Biochemist: Which surface does this 86-residue minibinder cover? The target is a ferritin/DPS domain-containing protein from a viral metagenome.

The target sequence is: MNKNSKKYVNHKGKTRKNRGIPQKFEQQIVLKFIIMLNTVKLYHWKTHSYATHKATDKLYDDLNDHIDKFVETLLGKSGDRVNLTGVKSIPLKDYTSVEQLKREVNDFKGYLVSLNNNPALKSMSNSDLYNIRDEILGDINQFLYLLTFNK

The starting binder is: QSHIRFSDLSDRERELLRLLAVFVLEAVEEEAAESGSGGSSEAVVEAAVRDVLSRPRDFLKPDESLRRILLEQVEEAAREWRRRRQ

In silico complex, binder last:
């Protein structure tokens, strides 16, 4: 969405302009990150498998750290904060099987890979963001590998 | 010939082996419960470790010391699991 401010504000109070990375992209990826973190944490509590309990604990911690780094880098490049005040709720994905979690994690992985071709990121060099995204992919791939040993 | 120790591994490799050990322990305990044996033998644990290490992976380079290391980590995980259940 194009930000359209009509207020009589001097340049100090003007709303943020997006010169390269659109606010819509920032809103979408931050929401996906928050939802993924919540989904992993919920399953960490839901699972009866000690192995899965430990693996989701590690995934949550790794994701939380790398997502924070990604968002901080993203907002540093855009020069402002993401605005989510219009978002009143987000879904809770309270999965009851490891297969449901694996599908959600694979969907998230697919989204992260798709960033290679996301038009929002083509207006400038984003090797910094892609490096952090690759760290997140590493966290996910190691988690999915561990789950191949579930029975 | 290589005789690496657990402490010689990277932080990432050590953490992965700890997690693999928990998966081995869980699989062995589940098998023992299904068979009604009342406990896991050392031979069953060694077979499970061998199975885990036989699978293709990019995260751990092959090394003959990995079997010993993973067995040690399974024992560590078992002690931690029993302690938590106390």
């Amino acid at each position: 969405m194009n930000k359209n401010s009509k207020k009589y504000v001097n340049h100090k109070g003007k709303t943020r302009k997006n010169r390269g990375i659109p606010q819509k992209f920032e809103q979408q990826i931050v929401l996906k990150f928050i939802i993924m973190l919540n989904t992993v944490k919920l399953y960490h509590w839901k699972t009866h498998s000690y192995a899965t309990h430990k693996a989701t604990d590690k995934l949550y911690d790794d994701l939380n750290d790398h997502i924070d780094k990604f968002v901080e880098t993203l907002l540093g490049k855009s020069g402002d904060r993401v605005n989510l005040t219009g978002v009143k709720s987000i879904p809770l994905k309270d999965y009851t099987s490891v297969e449901q979690l694996k599908r959600e994690v694979n969907d998230f992985k697919g989204y992260l890979v798709s960033l290679n071709n996301n038009p929002a990121l083509k207006s400038m060099s984003n090797s910094d963001l892609y490096n952090i995204r690759d760290e997140i992919l590493g966290d996910i791939n190691q988690f999915l590998y561990l789950l191949t040993f579930n029975k | 010939q290589s005789h690496i120790r657990f402490s010689d591994l990277s932080d990432r490799e050590r953490e992965l082996l700890r997690l693999l050990a928990v998966f081995v322990l869980e699989a062995v305990e589940e098998e023992a419960a299904e068979s009604g044996s009342g406990g896991s033998s050392e031979a069953v644990v060694e077979a499970a470790v061998r199975d885990v290490l036989s699978r293709p992976r990019d995260f751990l380079k092959p090394d003959e010391s990995l079997r010993r290391i993973l067995l040690e980590q399974v024992e560590e995980a078992a002690r931690e699991w029993r302690r938590r259940r106390q």

Structural biologist: It covers two neighbouring, largely helical stretches of the target, around S49 to K58 and Q142 to F149. The binder's first helix lies across both, its second meets target Y145 and F149, and its third rests against target Y50. All the structures and binding outcomes we discuss are computed, not measured.

Biochemist: Does L19→Q/R55→F make the association less stable?

Structural biologist: Yes, it is predicted to be far less stable, so the starting design remains the current lead. Binder L19 rests against target K54, K58 and L146, while binder R55 lies against F149 and hydrogen-bonds to the T148 backbone. Glutamine makes a greasy contact polar, and phenylalanine cannot supply that bond. Either could hurt, but the variant has no reliable placement to inspect.

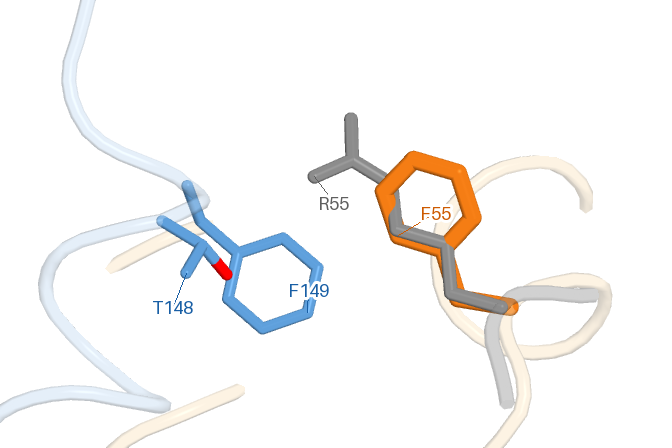
Binder R55→F is overlaid on the earlier pose near target T148 and F149, with the old side chain gray, the new one orange and target residues blue. Dashes in these pictures mark polar contacts in a single prediction; only those that persist from model to model count as bonds in the text.

Biochemist: How would you characterise A27→R/R84→W?

Structural biologist: Predicted binding improves, and this becomes the current lead. In the binder's third helix, W84 keeps the arginine's contact with target Y50 and adds H53, plausibly because a broad ring suits these aromatic neighbours. In the first helix, R27 grazes target F149, where alanine has no steady contact. Neither edit can be credited alone.

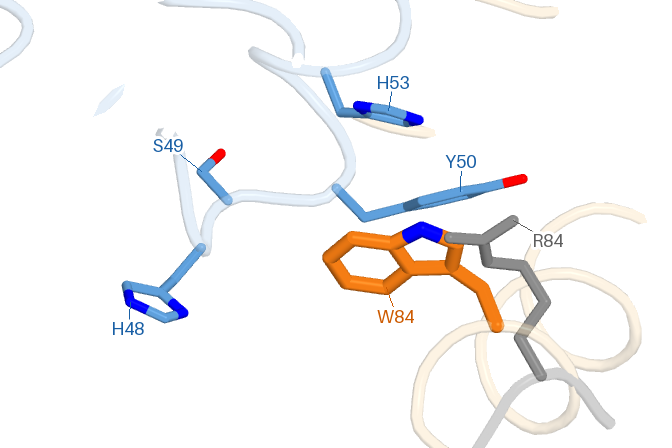
Binder R84→W is shown near target H48, S49, Y50 and H53, with the old binder overlaid on the new pose.

Biochemist: Is L16→D/V22→I affinity-enhancing, affinity-reducing or neutral?

Structural biologist: Strongly affinity-reducing in the prediction. In the current lead's first helix, L16 contacts target K58 and Q142, and V22 sits against target Y50 and A51. Aspartate may be costly to bury and isoleucine may crowd its site, though no dependable pose emerges to support either idea.

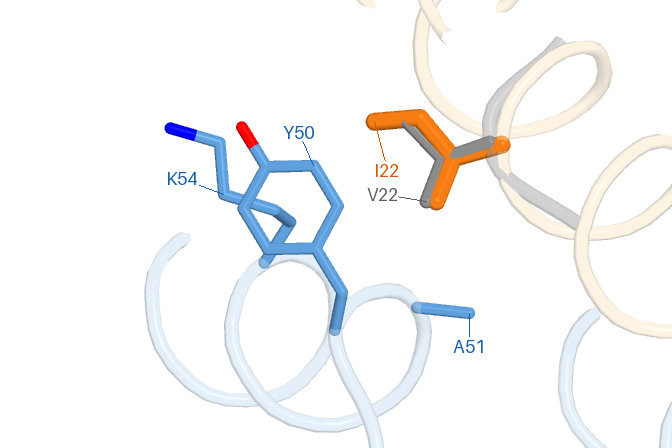
Binder V22→I is shown with target Y50, A51 and K54.

Biochemist: What is your verdict on L16→N/L19→V?

Structural biologist: Unfavourable; modelled binding drops sharply. Binder N16 hydrogen-bonds to target K58 but gives up the leucine's packing. Binder V19 touches target A55 and L146 but no longer reaches K54 or K58. Lysine stems offer a greasy surface, and a new hydrogen bond may not repay uncovering them.

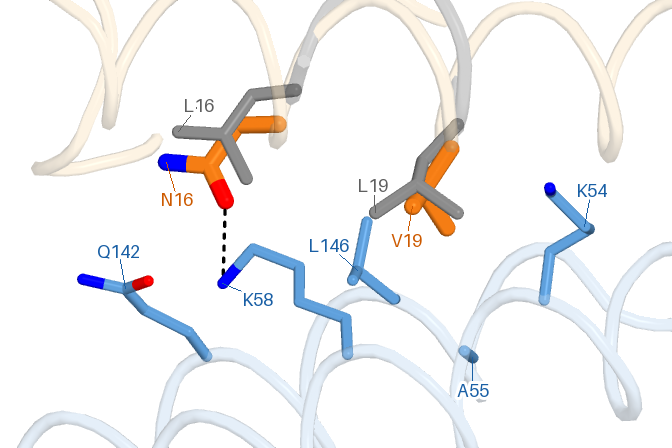
Binder L16→N/L19→V is shown with target K54, A55, K58, Q142 and L146.

Biochemist: True or false: V52→A/P56→Y/E80→D/W81→Y binds less well than the current lead.

Structural biologist: False; it is predicted to bind better, and all four edits carry forward. In the binder's second helix, P56 only brushes target Y145, whereas Y56 lies against Y145 and L146 and hydrogen-bonds to their backbone. Binder A52 retains target F149, Y81 retains target Y50, and D80 stays at that tyrosine's fringe. Binder R27 also gains a bond to the target's F149 backbone. Y56 is the most conspicuous change, but its share is not isolated here.

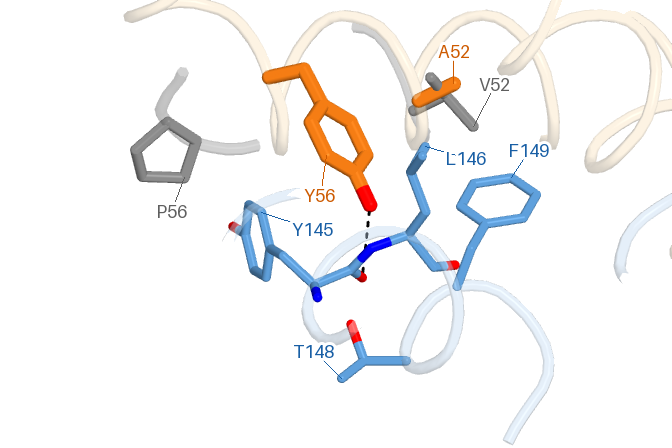
Binder V52→A/P56→Y is shown near target Y145, L146, T148 and F149, with the old binder overlaid on the new pose.

Biochemist: Does the E15→D variant lose affinity?

Structural biologist: No, it gains predicted affinity and becomes the current lead. Both acids touch target K58 from the first helix, but aspartate also forms a salt bridge, presumably because the shorter chain positions the charge better. Binder R27 gains a hydrogen bond to target N150 as well.

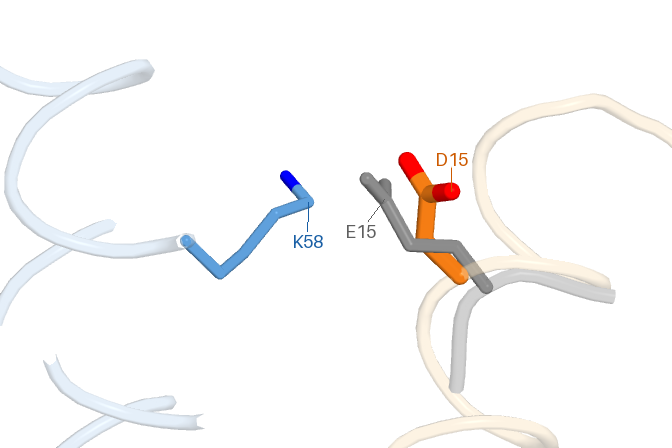
Binder E15→D is shown with target K58.

Biochemist: Does E26→D/F59→Y destabilise the association?

Structural biologist: Yes, the computed association is much less stable. Binder E26 hydrogen-bonds to target S49 and N150, linking the two stretches. D26 keeps N150 but loses S49, suggesting that it is too short to span them. Binder F23 and R27 also lose their bonds to N150. Binder Y59 touches target Y145 as phenylalanine does, although it could still contribute to the loss.

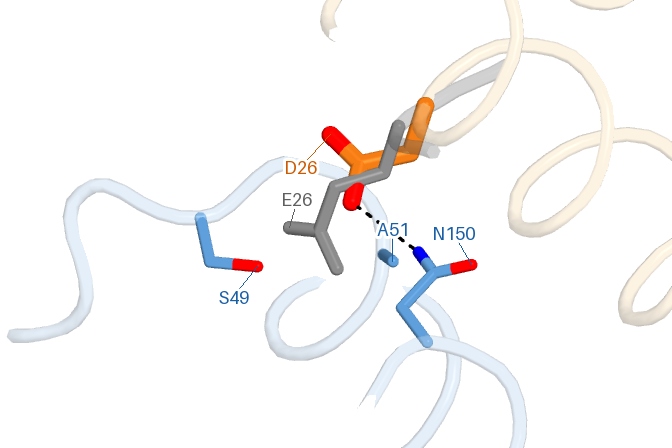
Binder E26→D is shown with target S49, A51 and N150.

Biochemist: What is the binding outcome of R27→E/A77→L?

Structural biologist: Predicted binding is severely impaired. Binder R27 lies against target F149 and hydrogen-bonds to its backbone and to N150. Glutamate reverses the charge and cannot donate such bonds. Binder A77 skims target Y50 from the third helix, where leucine might crowd. Both explanations are tentative, since the variant finds no convincing pose.

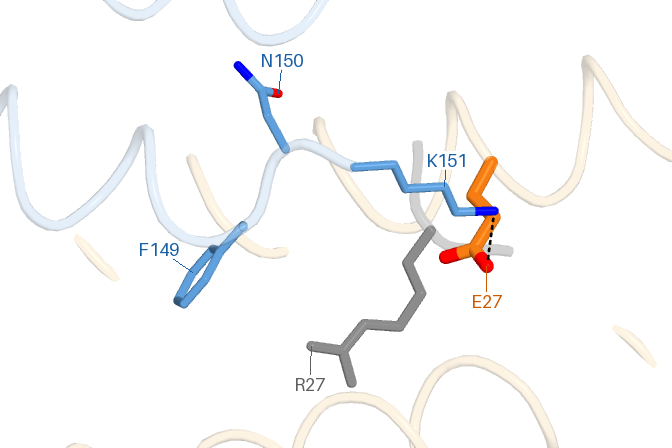
Binder R27→E is shown with target F149, N150 and K151.

Biochemist: How do you classify L16→H/E26→R/Y56→R/Y81→E?

Structural biologist: As affinity-reducing, by a large computed margin. Binder R56 has no steady contact to replace the tyrosine's hold on target Y145 and L146. Binder R26 keeps target A51 and N150 but loses S49, and neighbouring R27 loses its hydrogen bonds to the target. Binder H16 remains peripheral and E81 still meets target Y50. The damage may well be shared.

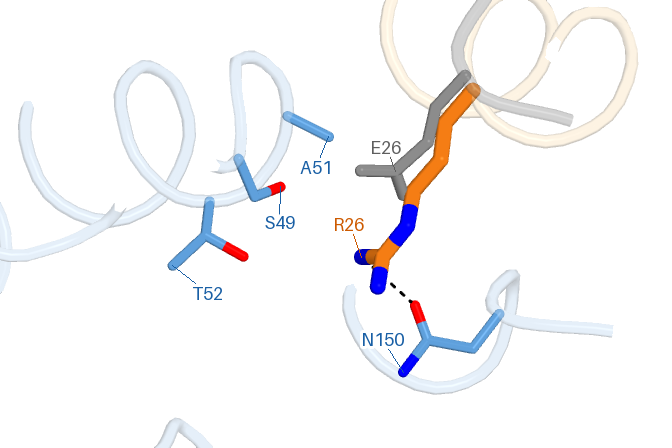
Binder E26→R is shown with target S49, A51, T52 and N150.

Biochemist: What verdict does Y56→H get?

Structural biologist: Unfavourable; predicted binding falls steeply. Histidine hydrogen-bonds to target Y145 and contacts Y145 and F149, but lacks the tyrosine's backbone bond and L146 contact. The salt bridge from binder D15 to target K58 also disappears. A smaller ring apparently cannot hold the same arrangement.

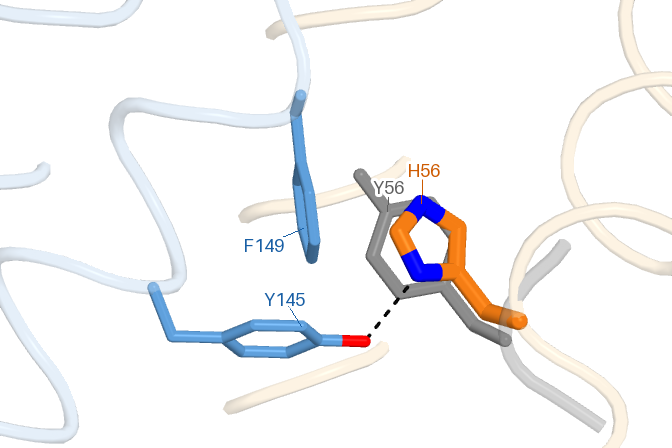
Binder Y56→H is shown near target Y145 and F149, with the old binder overlaid on the new pose.

Biochemist: True or false: with D80→R, binding falls short of the current lead's.

Structural biologist: True, it is expected to bind far less well. Either residue only grazes target Y50, so the local contacts explain little. Elsewhere, binder W84 loses a hydrogen bond to target H53, and binder F23 and R27 lose theirs to N150. The long, positive side chain may shift how the binder sits.

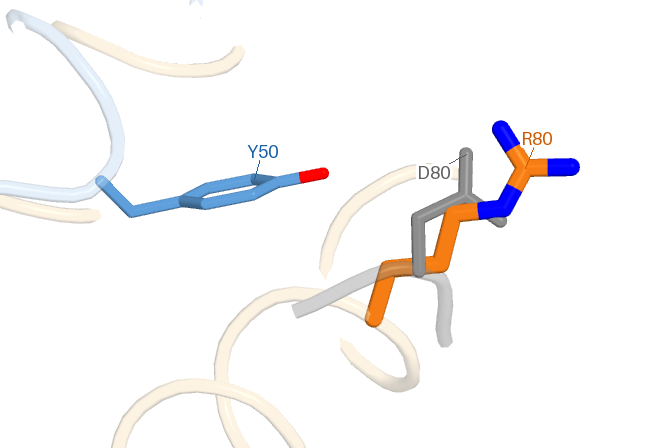
Binder D80→R is shown with target Y50.

Biochemist: Does Y56→S cost affinity?

Structural biologist: Yes, predicted affinity is lost. Serine hydrogen-bonds to target Y145 but does not reproduce the ring's packing against Y145 and L146, suggesting that polar bonds alone are insufficient. The contacts don't readily explain why it suffers less than histidine.

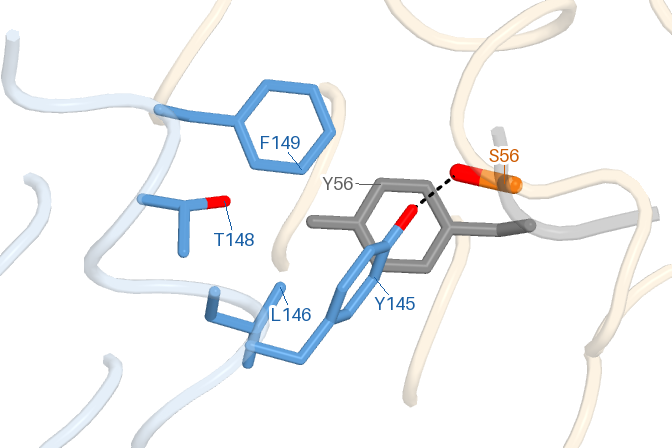
Binder Y56→S is shown with target Y145, L146, T148 and F149.

Biochemist: Is the association less stable with A48→Y/R85→A?

Structural biologist: Yes, far less stable as modelled. Binder position 48 hardly reaches target F149 with either side chain, and position 85 has no steady contact before or after. The bond from the binder's F23 backbone to target N150 goes, but the contacts leave so large a drop mostly unexplained.

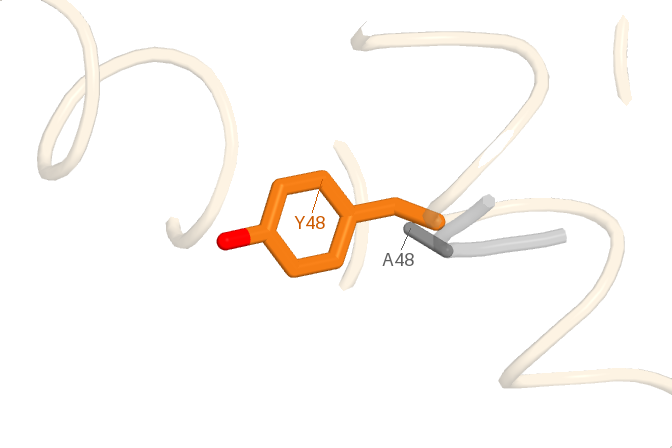
Binder A48→Y is shown, with no target residue near enough to draw.

Biochemist: How would you describe binding with Y56→I/D80→E?

Structural biologist: Impaired, according to the prediction. Binder I56 merely brushes target Y145, losing the backbone bond and the L146 contact, so hydrophobicity alone seems a poor substitute for tyrosine. Binder E80 makes only glancing contact with target Y50 and K54, and its effect cannot be separated.

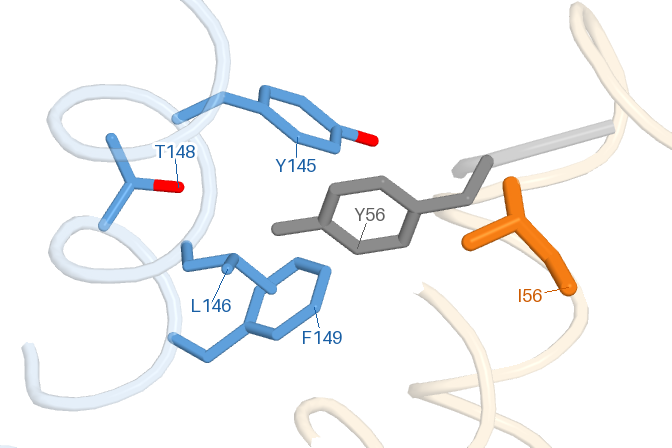
Binder Y56→I is shown with target Y145, L146, T148 and F149.

Biochemist: Does F23→I/E26→N count as affinity-enhancing, affinity-reducing or neutral?

Structural biologist: It greatly reduces predicted affinity. Binder F23 spans target A51, A55, L146, L147 and F149, a hydrophobic patch that isoleucine would probably fill less well. Asparagine at binder position 26 lacks the charge and reach of the glutamate linking target S49 and N150. Without a trustworthy pose, I cannot say which contacts survive.

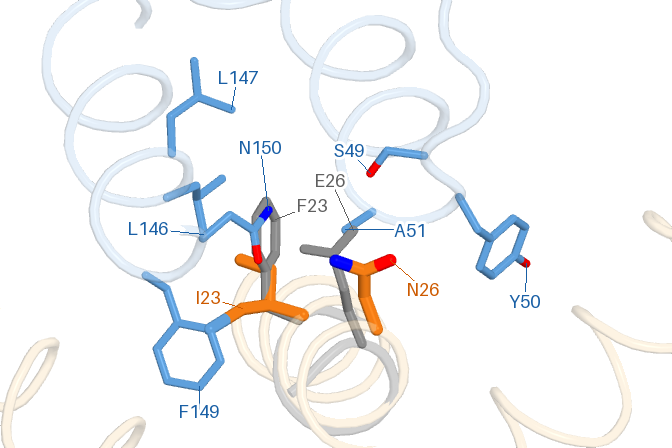
Binder F23→I/E26→N is shown with target S49, Y50, A51, L146, L147, F149 and N150.

Biochemist: What is the verdict on V22→A/D51→E?

Structural biologist: Favourable; predicted binding goes up, making this the current lead. Binder A22 keeps valine's contacts with target Y50, A51 and K54, so the extra bulk seems unnecessary. In the binder's second helix, the longer E51 settles against target F149, which aspartate scarcely reaches. Binder R55 and D80 gain hydrogen bonds to target T148 and Y50 respectively, although binder L20 and F59 lose some packing. Either edit, or both, may be responsible.

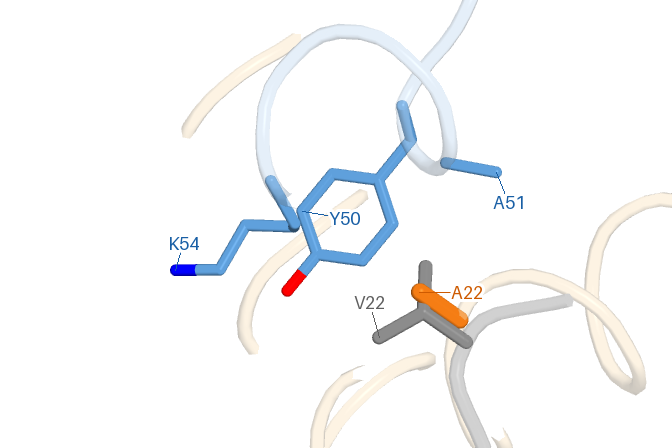
Binder V22→A is shown with target Y50, A51 and K54.

Biochemist: True or false: Y56→E no longer binds as well as the current lead.

Structural biologist: True, its modelled binding is weaker. Glutamate still touches target Y145 but loses the backbone bond and the L146 contact. Unlike tyrosine's hydroxyl, a carboxylate cannot donate a hydrogen bond, and it probably suits this greasy surface poorly.

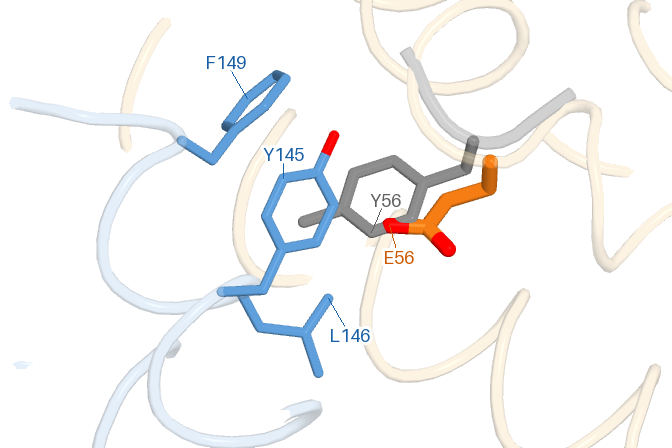
Binder Y56→E is shown with target Y145, L146 and F149.

Biochemist: Which design comes out best overall?

Structural biologist: The one carrying E15→D/V22→A/A27→R/D51→E/V52→A/P56→Y/E80→D/W81→Y/R84→W. It is predicted to bind far better than the start, with a confidently modelled interface.

Its sequence is: QSHIRFSDLSDRERDLLRLLAAFVLERVEEEAAESGSGGSSEAVVEAAVREALSRYRDFLKPDESLRRILLEQVEEAARDYRRWRQ

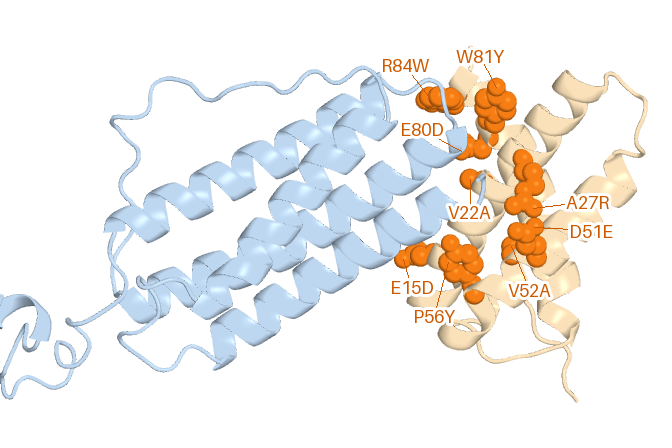
The whole final complex is shown with the target pale blue, the binder pale orange and side chains that differ from the start as orange spheres.

Biochemist: So what does this target want from a binder?

Structural biologist: The predictions favour a hydrophobic centre on the first helix, with F23 spanning both target stretches and L19 covering target K54, K58 and L146. A small residue suffices at binder position 22. Around that centre, they favour polar side chains of suitable length: a short acid at 15 for target K58, a longer one at 26 for target S49 and N150, and arginine at 27 for target F149 and N150.

On the second helix, they favour tyrosine at 56, combining packing with a bond to the target's Y145 backbone, while binder E51, A52 and R55 gather around target F149. On the third, they favour aromatics at 81 and 84 against target Y50, with W84 also reaching H53, and aspartate at 80, which ends up salt-bridged to target K54.

Single edits support binder D15 and Y56 most directly, and argue against histidine, serine or glutamate at 56 and arginine at 80. Less certainly, because those edits come in groups, the predictions discourage making binder L16 or L19 polar, shrinking L19, F23 or E26, and reversing the charge at 26 or 27.